Student: The target is a DUF4176 domain-containing protein from Fictibacillus.

Target sequence: MTEKFPLPIGTVVTLEGSDRPVMIYGRMPIAGDEVLFDYIGCSYPTGHSNSNNNIYFQHCKIQSILHKGYISEEEEDLSIKLEVERERLREDEETSEEGV

Starting binder: SAEDRELARLVRSFMASVSAAFPNERLSRREARIFGAALFRLVKRNPEIREQVERNSQRAGAPTVGEVKEFTRSLLQNPEFRRLLEEERRRRQ

Backbone model:
Amino acid sequence: MTEKFPLPIGTVVTLEGSDRPVMIYGRMPIAGDEVLFDYIGCSYPTGHSNSNNNIYFQHCKIQSILHKGYISEEEEDLSIKLEVERERLREDEETSEEGV
Amino acid sequence: SAEDRELARLVRSFMASVSAAFPNERLSRREARIFGAALFRLVKRNPEIREQVERNSQRAGAPTVGEVKEFTRSLLQNPEFRRLLEEERRRRQ
Repeated sequence: MTEKFPLPIGTVVTLEGSDRPVMIYGRMPIAGDEVLFDYIGCSYPTGHSNSNNNIYFQHCKIQSILHKGYISEEEEDLSIKLEVERERLREDEETSEEGV
Repeated sequence: SAEDRELARLVRSFMASVSAAFPNERLSRREARIFGAALFRLVKRNPEIREQVERNSQRAGAPTVGEVKEFTRSLLQNPEFRRLLEEERRRRQ
């Protein structure tokens, strides 16, 4: 997939292994004390009816973008911050996994 | 082996899905290691269960939270998995 993280909320995608569209409504969701996934979404067009219909997924699982969400200046600013934070978390993981 | 490393990655991916599906029910590090080790052994011996774990992990599938919850509950009722959990718990006392 050629689009870089993050996609704006309101974006509708398809995921590898499923034909059901998913709308992104959160990015880097906190589960307990950790960020485990790039996105949280809900089934499209149903939307968020309850938490059991939520789908957590990584950016690399996105197969196609059906609709890109609205991008304001505020969204652009937040996207930069999310990209920096994601990179920081990935660097922490790499440091923790060094085996020498 | 290469196959064991791949299975371990699958189990870790599934454990992340479980953690996200049950955000208010945190396992201790010890409990998570017990669960993961038992699941690794179950998956290694049971190709059908491996396929179910794949579908319910973000690495290989696109499960909803509800699907992850339902599958996790079925695992906890599986007699072989329950025996493996007991074995792993004893090994760590």

Tutor: The structures are computed rather than measured, as is every verdict on whether a mutation strengthens, weakens or maintains binding.

Student: The first trial puts glycine in place of the binder's Ala20. What happens?

Tutor: It comes out behind in the prediction. Ala20, in the first helix, rests against the target's Phe37 and Tyr56. Glycine makes a backbone hydrogen bond to Tyr56 but loses that packing, so the methyl group probably earns its place against the aromatic rings. Glycine also tends to loosen helices. The starting design remains the parent sequence, the one each new trial builds on and is compared with.

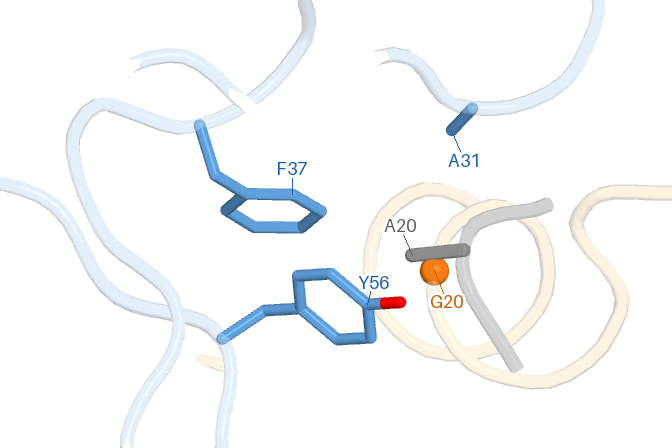
Glycine in place of Ala20, with the old side chain gray, the new residue orange and the target's Ala31, Phe37 and Tyr56 blue. Dashes in these pictures mark polar contacts in a single prediction; the discussion ignores those that don't recur across predictions.

Student: What about serine in place of Ala32, in the second helix?

Tutor: Predicted binding is essentially unchanged. Neither residue keeps any steady contact with the target, so the added hydroxyl has little to act on. Alanine stays.

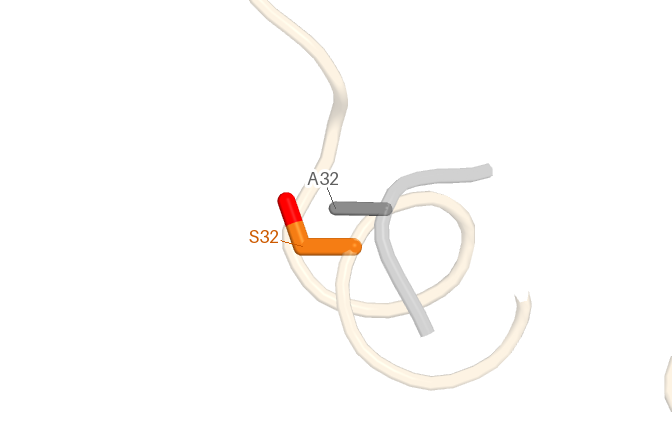
Serine in place of Ala32, with no target residue near enough to draw.

Student: And threonine in place of the binder's Gln58, with leucine in place of Ala60?

Tutor: The pair comes out about level in the prediction and is not kept. Both positions are in a loop. Gln58 lies against the target's Phe37 and Phe57, while the shorter threonine keeps only Phe37. Ala60 grazes the target's Lys61, and leucine adds only a glancing touch on Gly17.

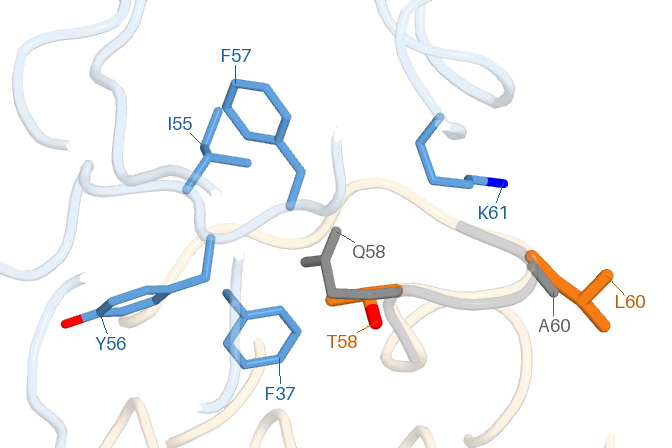
Threonine in place of Gln58 and leucine in place of Ala60, near the target's Phe37, Phe57 and Lys61.

Student: How does glutamate in place of Ala16 fare, together with valine in place of Ala62?

Tutor: Predicted binding hardly moves. In the first helix, Ala16 sits against the target's Phe37, whereas glutamate only skims Phe37 and Leu36. In the loop, Ala62 meets the target's Leu15, and valine reaches Ile55 as well. A loss and a gain may cancel, but neither mutation is tested alone. The parent sequence stands.

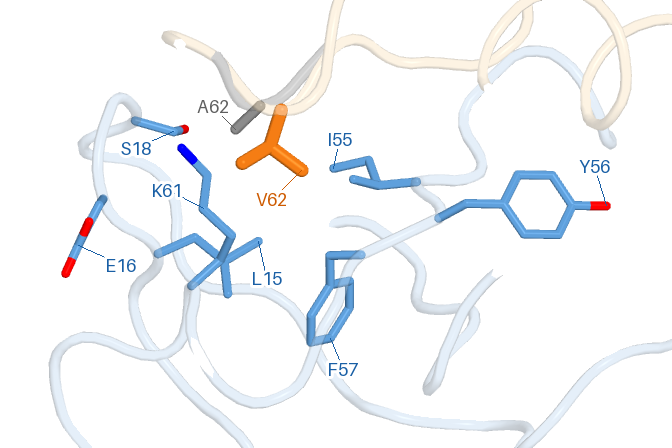
Valine in place of Ala62, near the target's Leu15 and Ile55.

Student: What does phenylalanine in place of Glu67 do, in the fourth helix?

Tutor: It is predicted to impair binding, so it is dropped. Glu67 forms a salt bridge with the target's Arg20, and the ring finds no lasting partner. Elsewhere, the binder's Gln58 comes away from the target's Phe57, and its Thr64 from Asn53, suggesting that the bulky group disturbs the neighboring loop.

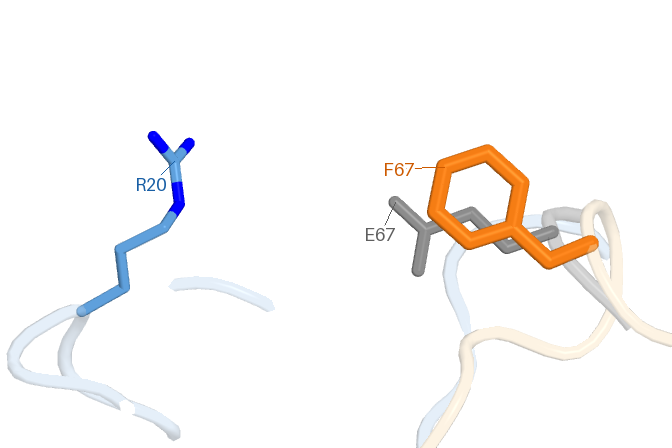
Phenylalanine in place of Glu67, with the target's Arg20.

Student: And leucine in place of the binder's Gln58?

Tutor: That is expected to hurt. Leucine might seem suited to the target's Phe37 and Phe57, but the binder can no longer be placed reliably, so there are no new contacts to interpret. Perhaps this position needs a polar group, which glutamine and threonine both offer. Glutamine stays.

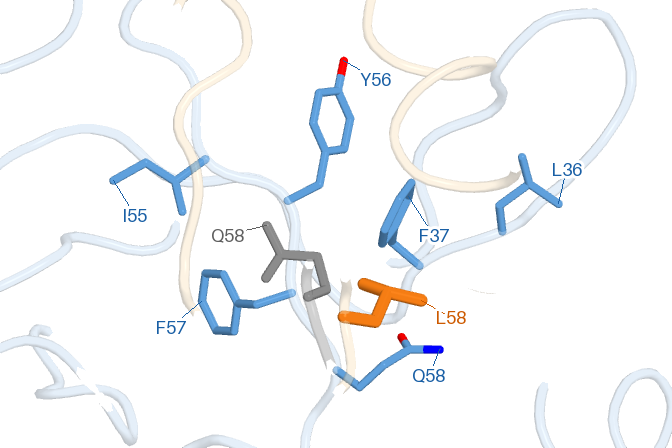
Leucine in place of Gln58, near the target's Phe37, Tyr56 and Phe57.

Student: What if aspartate goes in place of Glu67?

Tutor: Predicted binding stays about the same, and the parent sequence does too. The shorter acid loses the salt bridge to the target's Arg20 with no evident penalty. That bridge therefore looks dispensable, and phenylalanine's cost more likely comes from its bulk or hydrophobicity.

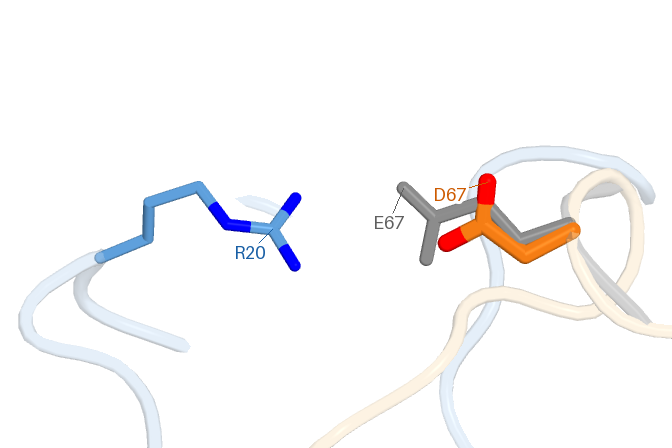
Aspartate in place of Glu67, with the target's Arg20.

Student: How about asparagine in place of Thr64, plus glutamine in place of Gly66?

Tutor: The pair comes out far behind in the prediction and is discarded. Thr64, in the loop, nestles against the target's Asn53 and Ile55, and Gly66, in the fourth helix, makes a backbone hydrogen bond with the target's Asn52. The variant has no dependable placement. So close an approach may leave no room for glutamine, though either mutation could be responsible.

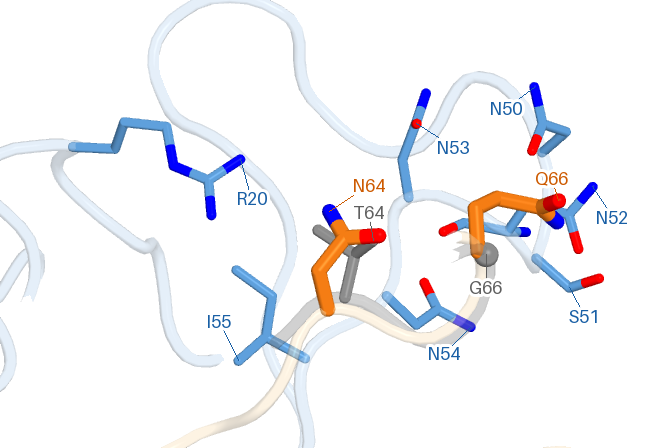
Asparagine in place of Thr64 and glutamine in place of Gly66, overlaid on the parent's pose near the target's Asn52, Asn53 and Ile55.

Student: What comes of alanine in place of Ser19, with isoleucine in place of Arg59?

Tutor: Together they are predicted to improve binding, and this becomes the parent sequence. Position 19, in the first helix, only brushes the target's Ala31 and Leu36 before and after, as loop position 59 does the target's Lys61. However, the binder's Gly61 gains a backbone hydrogen bond to that lysine. Alanine may steady the helix, or removing a positive charge near the lysine may help the loop settle. The credit cannot be divided.

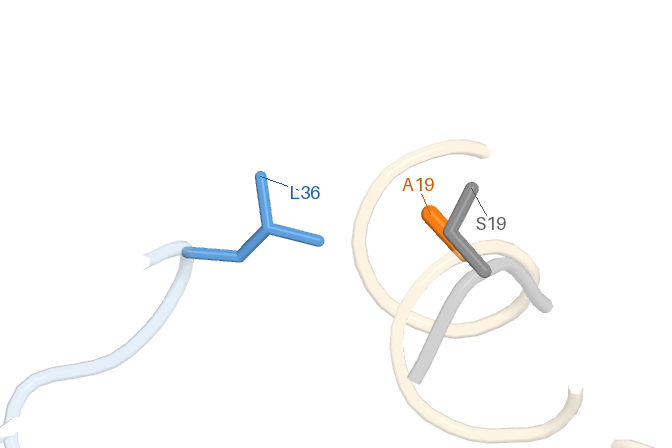
Alanine in place of Ser19, beside the target's Leu36.

Student: Then what about alanine in place of Ile59, and valine in place of Thr64?

Tutor: Predicted binding is greatly reduced, so neither is kept. Valine preserves the packing with the target's Asn53 and Ile55, but lacks the hydroxyl that Thr64 now uses to bond to the backbone of Asn52. Ala59 loses its light touch on the target's Lys61, and the binder's Gly61 loses its bond there. The missing hydroxyl is a plausible cause, though not an isolated one.

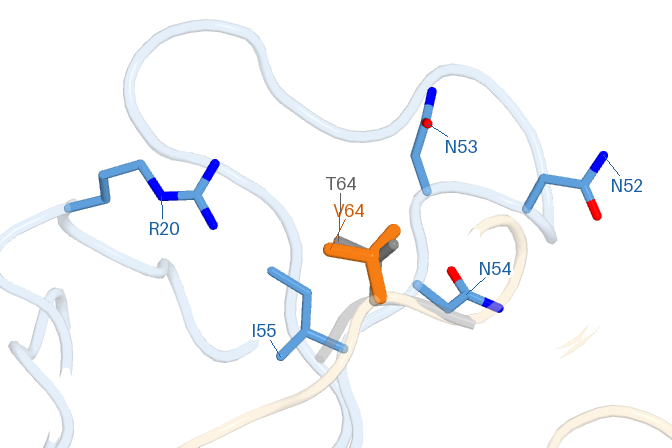
Valine in place of Thr64, near the target's Asn52, Asn53 and Ile55.

Student: And glutamate in place of Arg26, with glutamine in place of Thr64?

Tutor: This is expected to hurt badly, and it is set aside. Arg26, in a loop, forms salt bridges with the target's Asp33 and Glu34, which would tend to repel a glutamate. Glutamine may also be too long for the threonine's site. With the variant's placement uncertain, both explanations remain inferences.

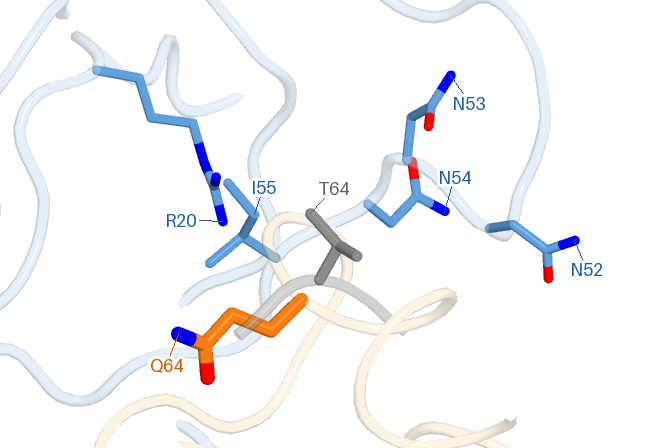
Glutamine in place of Thr64, overlaid on the parent's pose near the target's Asn52, Asn53 and Ile55.

Student: How does leucine in place of the binder's Gln58 do alongside valine in place of Ala60?

Tutor: The combination comes out behind in the prediction and is not adopted. In this parent sequence, Gln58 lies against the target's Phe37 and Phe57 and hydrogen-bonds to the backbones of Tyr56 and Lys61. Leucine touches Phe37 and Tyr56 but makes neither bond. The binder's Val60 gains a backbone bond to Lys61, and its Ile59 meets Phe37 while its Ala16 leaves that ring. The result again suggests a need for polarity at 58.

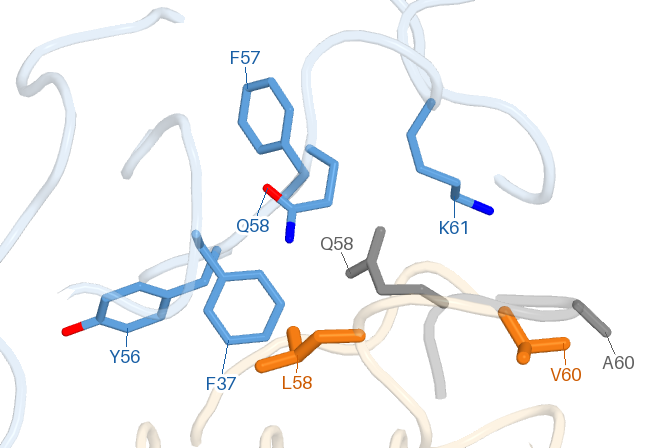
Leucine in place of Gln58 and valine in place of Ala60, near the target's Phe37, Tyr56, Phe57 and Lys61.

Student: What about glycine in place of Ala62?

Tutor: It is predicted to impair binding, so alanine stays. Ala62 touches the target's Leu15 and makes a backbone hydrogen bond to Arg20, while glycine only skims these and Ile55. The bonds from the binder's Gly61 to Lys61 and from its Thr64 to Asn52 also vanish. Since valine seems tolerated here, a side chain probably helps hold the loop in shape.

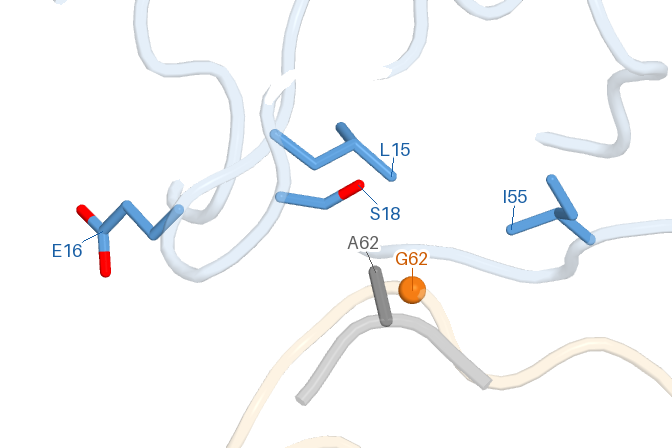
Glycine in place of Ala62, near the target's Leu15 and Ile55.

Student: And lysine in place of Arg29, with phenylalanine in place of Val65?

Tutor: They come out far behind in the prediction, and neither is carried forward. Arg29, in the second helix, has no stable target contact. Val65, in the fourth, fits among the target's Ser51, Asn52, Asn54 and Tyr56, bonding backbone to backbone with both asparagines. The variant cannot be positioned with confidence. A ring too large for that space is the likelier cause, though the lysine cannot be excluded.

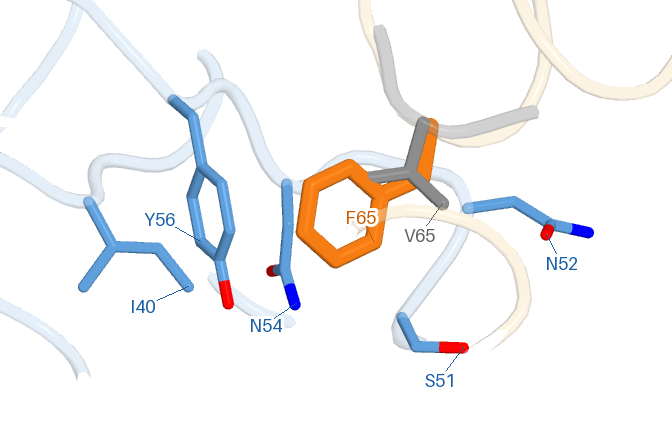
Phenylalanine in place of Val65, near the target's Ser51, Asn52, Asn54 and Tyr56.

Student: What happens with aspartate in place of Ser17 and lysine in place of Ala60?

Tutor: Predicted binding is improved, and both enter the parent sequence. Position 17, in the first helix, still just grazes the target's Phe37, and position 60 still brushes the target's Gly17 and Lys61. The contacts do not explain the gain.

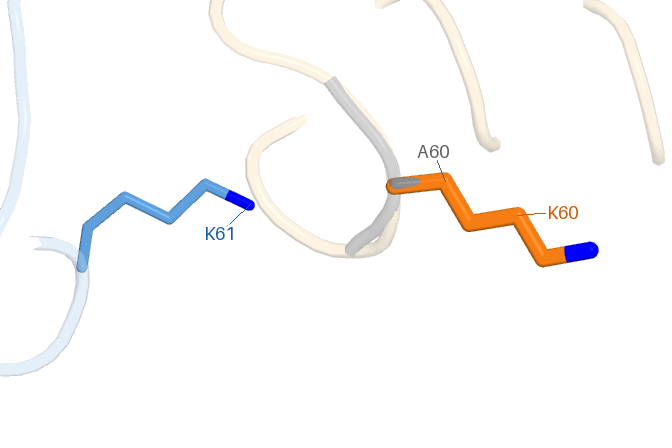
Lysine in place of Ala60, beside the target's Lys61.

Student: How about tyrosine in place of Val65?

Tutor: That is expected to hurt severely, so valine stays. Valine's close fit with the target's Asn52, Asn54 and Tyr56 gives way to an uncertain placement. Here an aromatic residue does the damage alone, supporting the idea that a large ring keeps the two backbones from pairing.

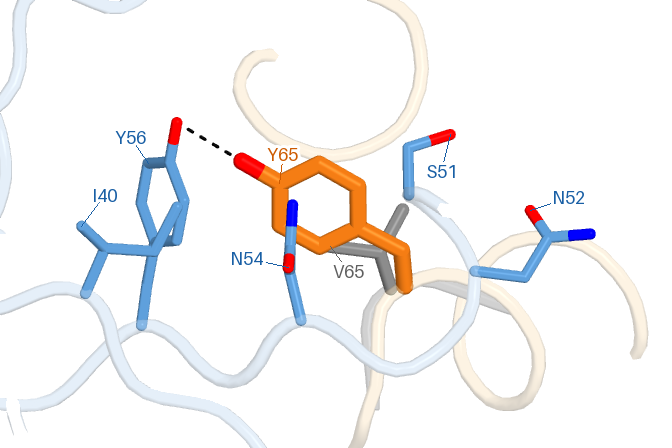
Tyrosine in place of Val65, near the target's Asn52, Asn54 and Tyr56.

Student: And serine in place of Lys60, with arginine in place of Lys69?

Tutor: Predicted binding is reduced, and both lysines stay. Lys69, in the fourth helix, hydrogen-bonds to the target's Asn52, while arginine merely brushes Asn52 and Ser51. Position 60 keeps its faint contacts, and the binder's Pro23 leaves the target's Ala31. The lost bond may matter, but so may giving up Lys60.

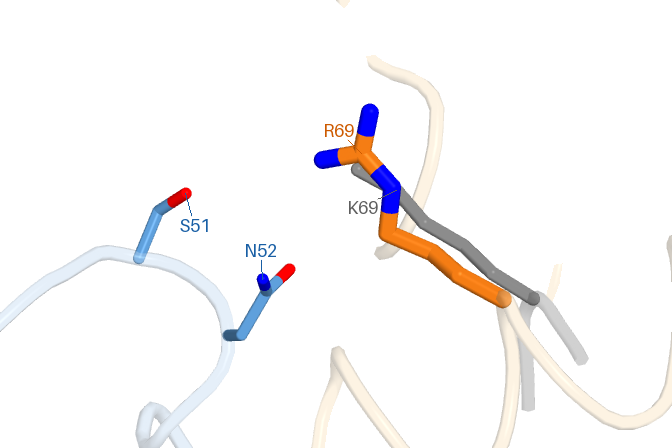
Arginine in place of Lys69, near the target's Ser51 and Asn52.

Student: What does glutamate in place of the binder's Gln58 do?

Tutor: It comes out ahead in the prediction and is kept. Glutamate retains the packing with the target's Phe37 and Phe57 and the backbone bond to Lys61. It also lies against the target's own Gln58, bonding to that residue's backbone instead of Tyr56's, while the binder's Ala62 loses its packing with Leu15. A carboxylate is a strong hydrogen-bond acceptor, and the nearby Lys61 may favor its charge.

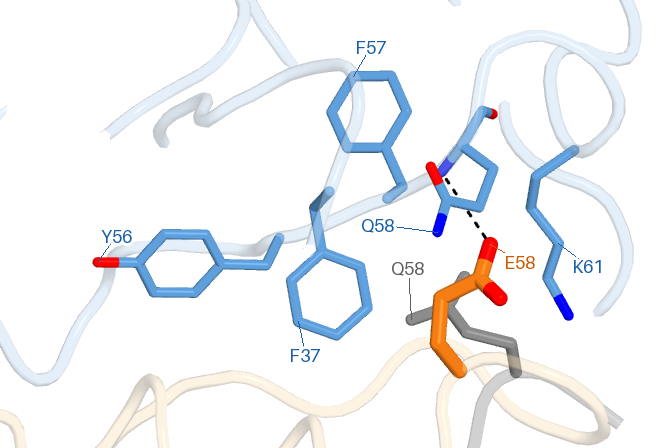
Glutamate in place of Gln58, near the target's Phe37, Tyr56, Phe57, Gln58 and Lys61.

Student: Which design is best overall?

Tutor: This last one, carrying Asp17, Ala19, Glu58, Ile59 and Lys60. It comes out far ahead of the start in the prediction, with a confidently modelled interface.

Final binder: SAEDRELARLVRSFMADVAAAFPNERLSRREARIFGAALFRLVKRNPEIREQVERNSEIKGAPTVGEVKEFTRSLLQNPEFRRLLEEERRRRQ

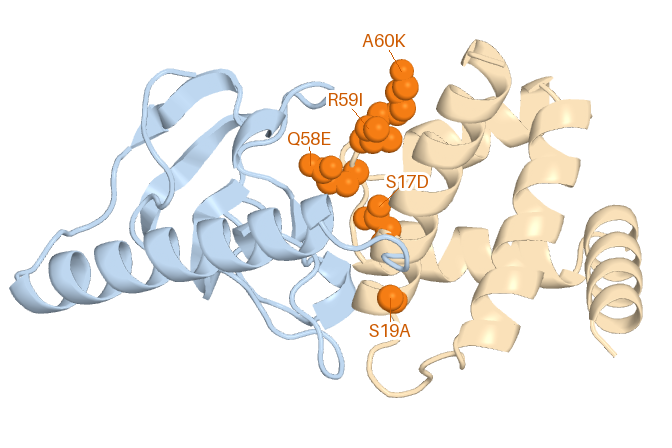
The final complex, with the target pale blue, the binder pale orange and the side chains that differ from the start as orange spheres.

Student: So what does this target want from a binder?

Tutor: The predictions favor a close backbone fit along the target's Asn52 to Tyr56, made by the binder's Thr64, Val65 and Gly66, with Lys69 bonding to Asn52. They favor a compact side chain at 65 and appear to favor threonine at 64 and glycine at 66, though those two are only changed in pairs.

Around the target's Phe37, they favor alanine at binder position 20, supported by Ala16, and glutamate at 58 to combine packing with hydrogen bonding. The binder's Gly61 bonds to the target's Lys61, and its Arg26 supplies a positive charge opposite Asp33.

They disfavor aromatic rings at binder positions 65 and 67, leucine at 58, glycine at 20 or 62, and probably an acid at 26.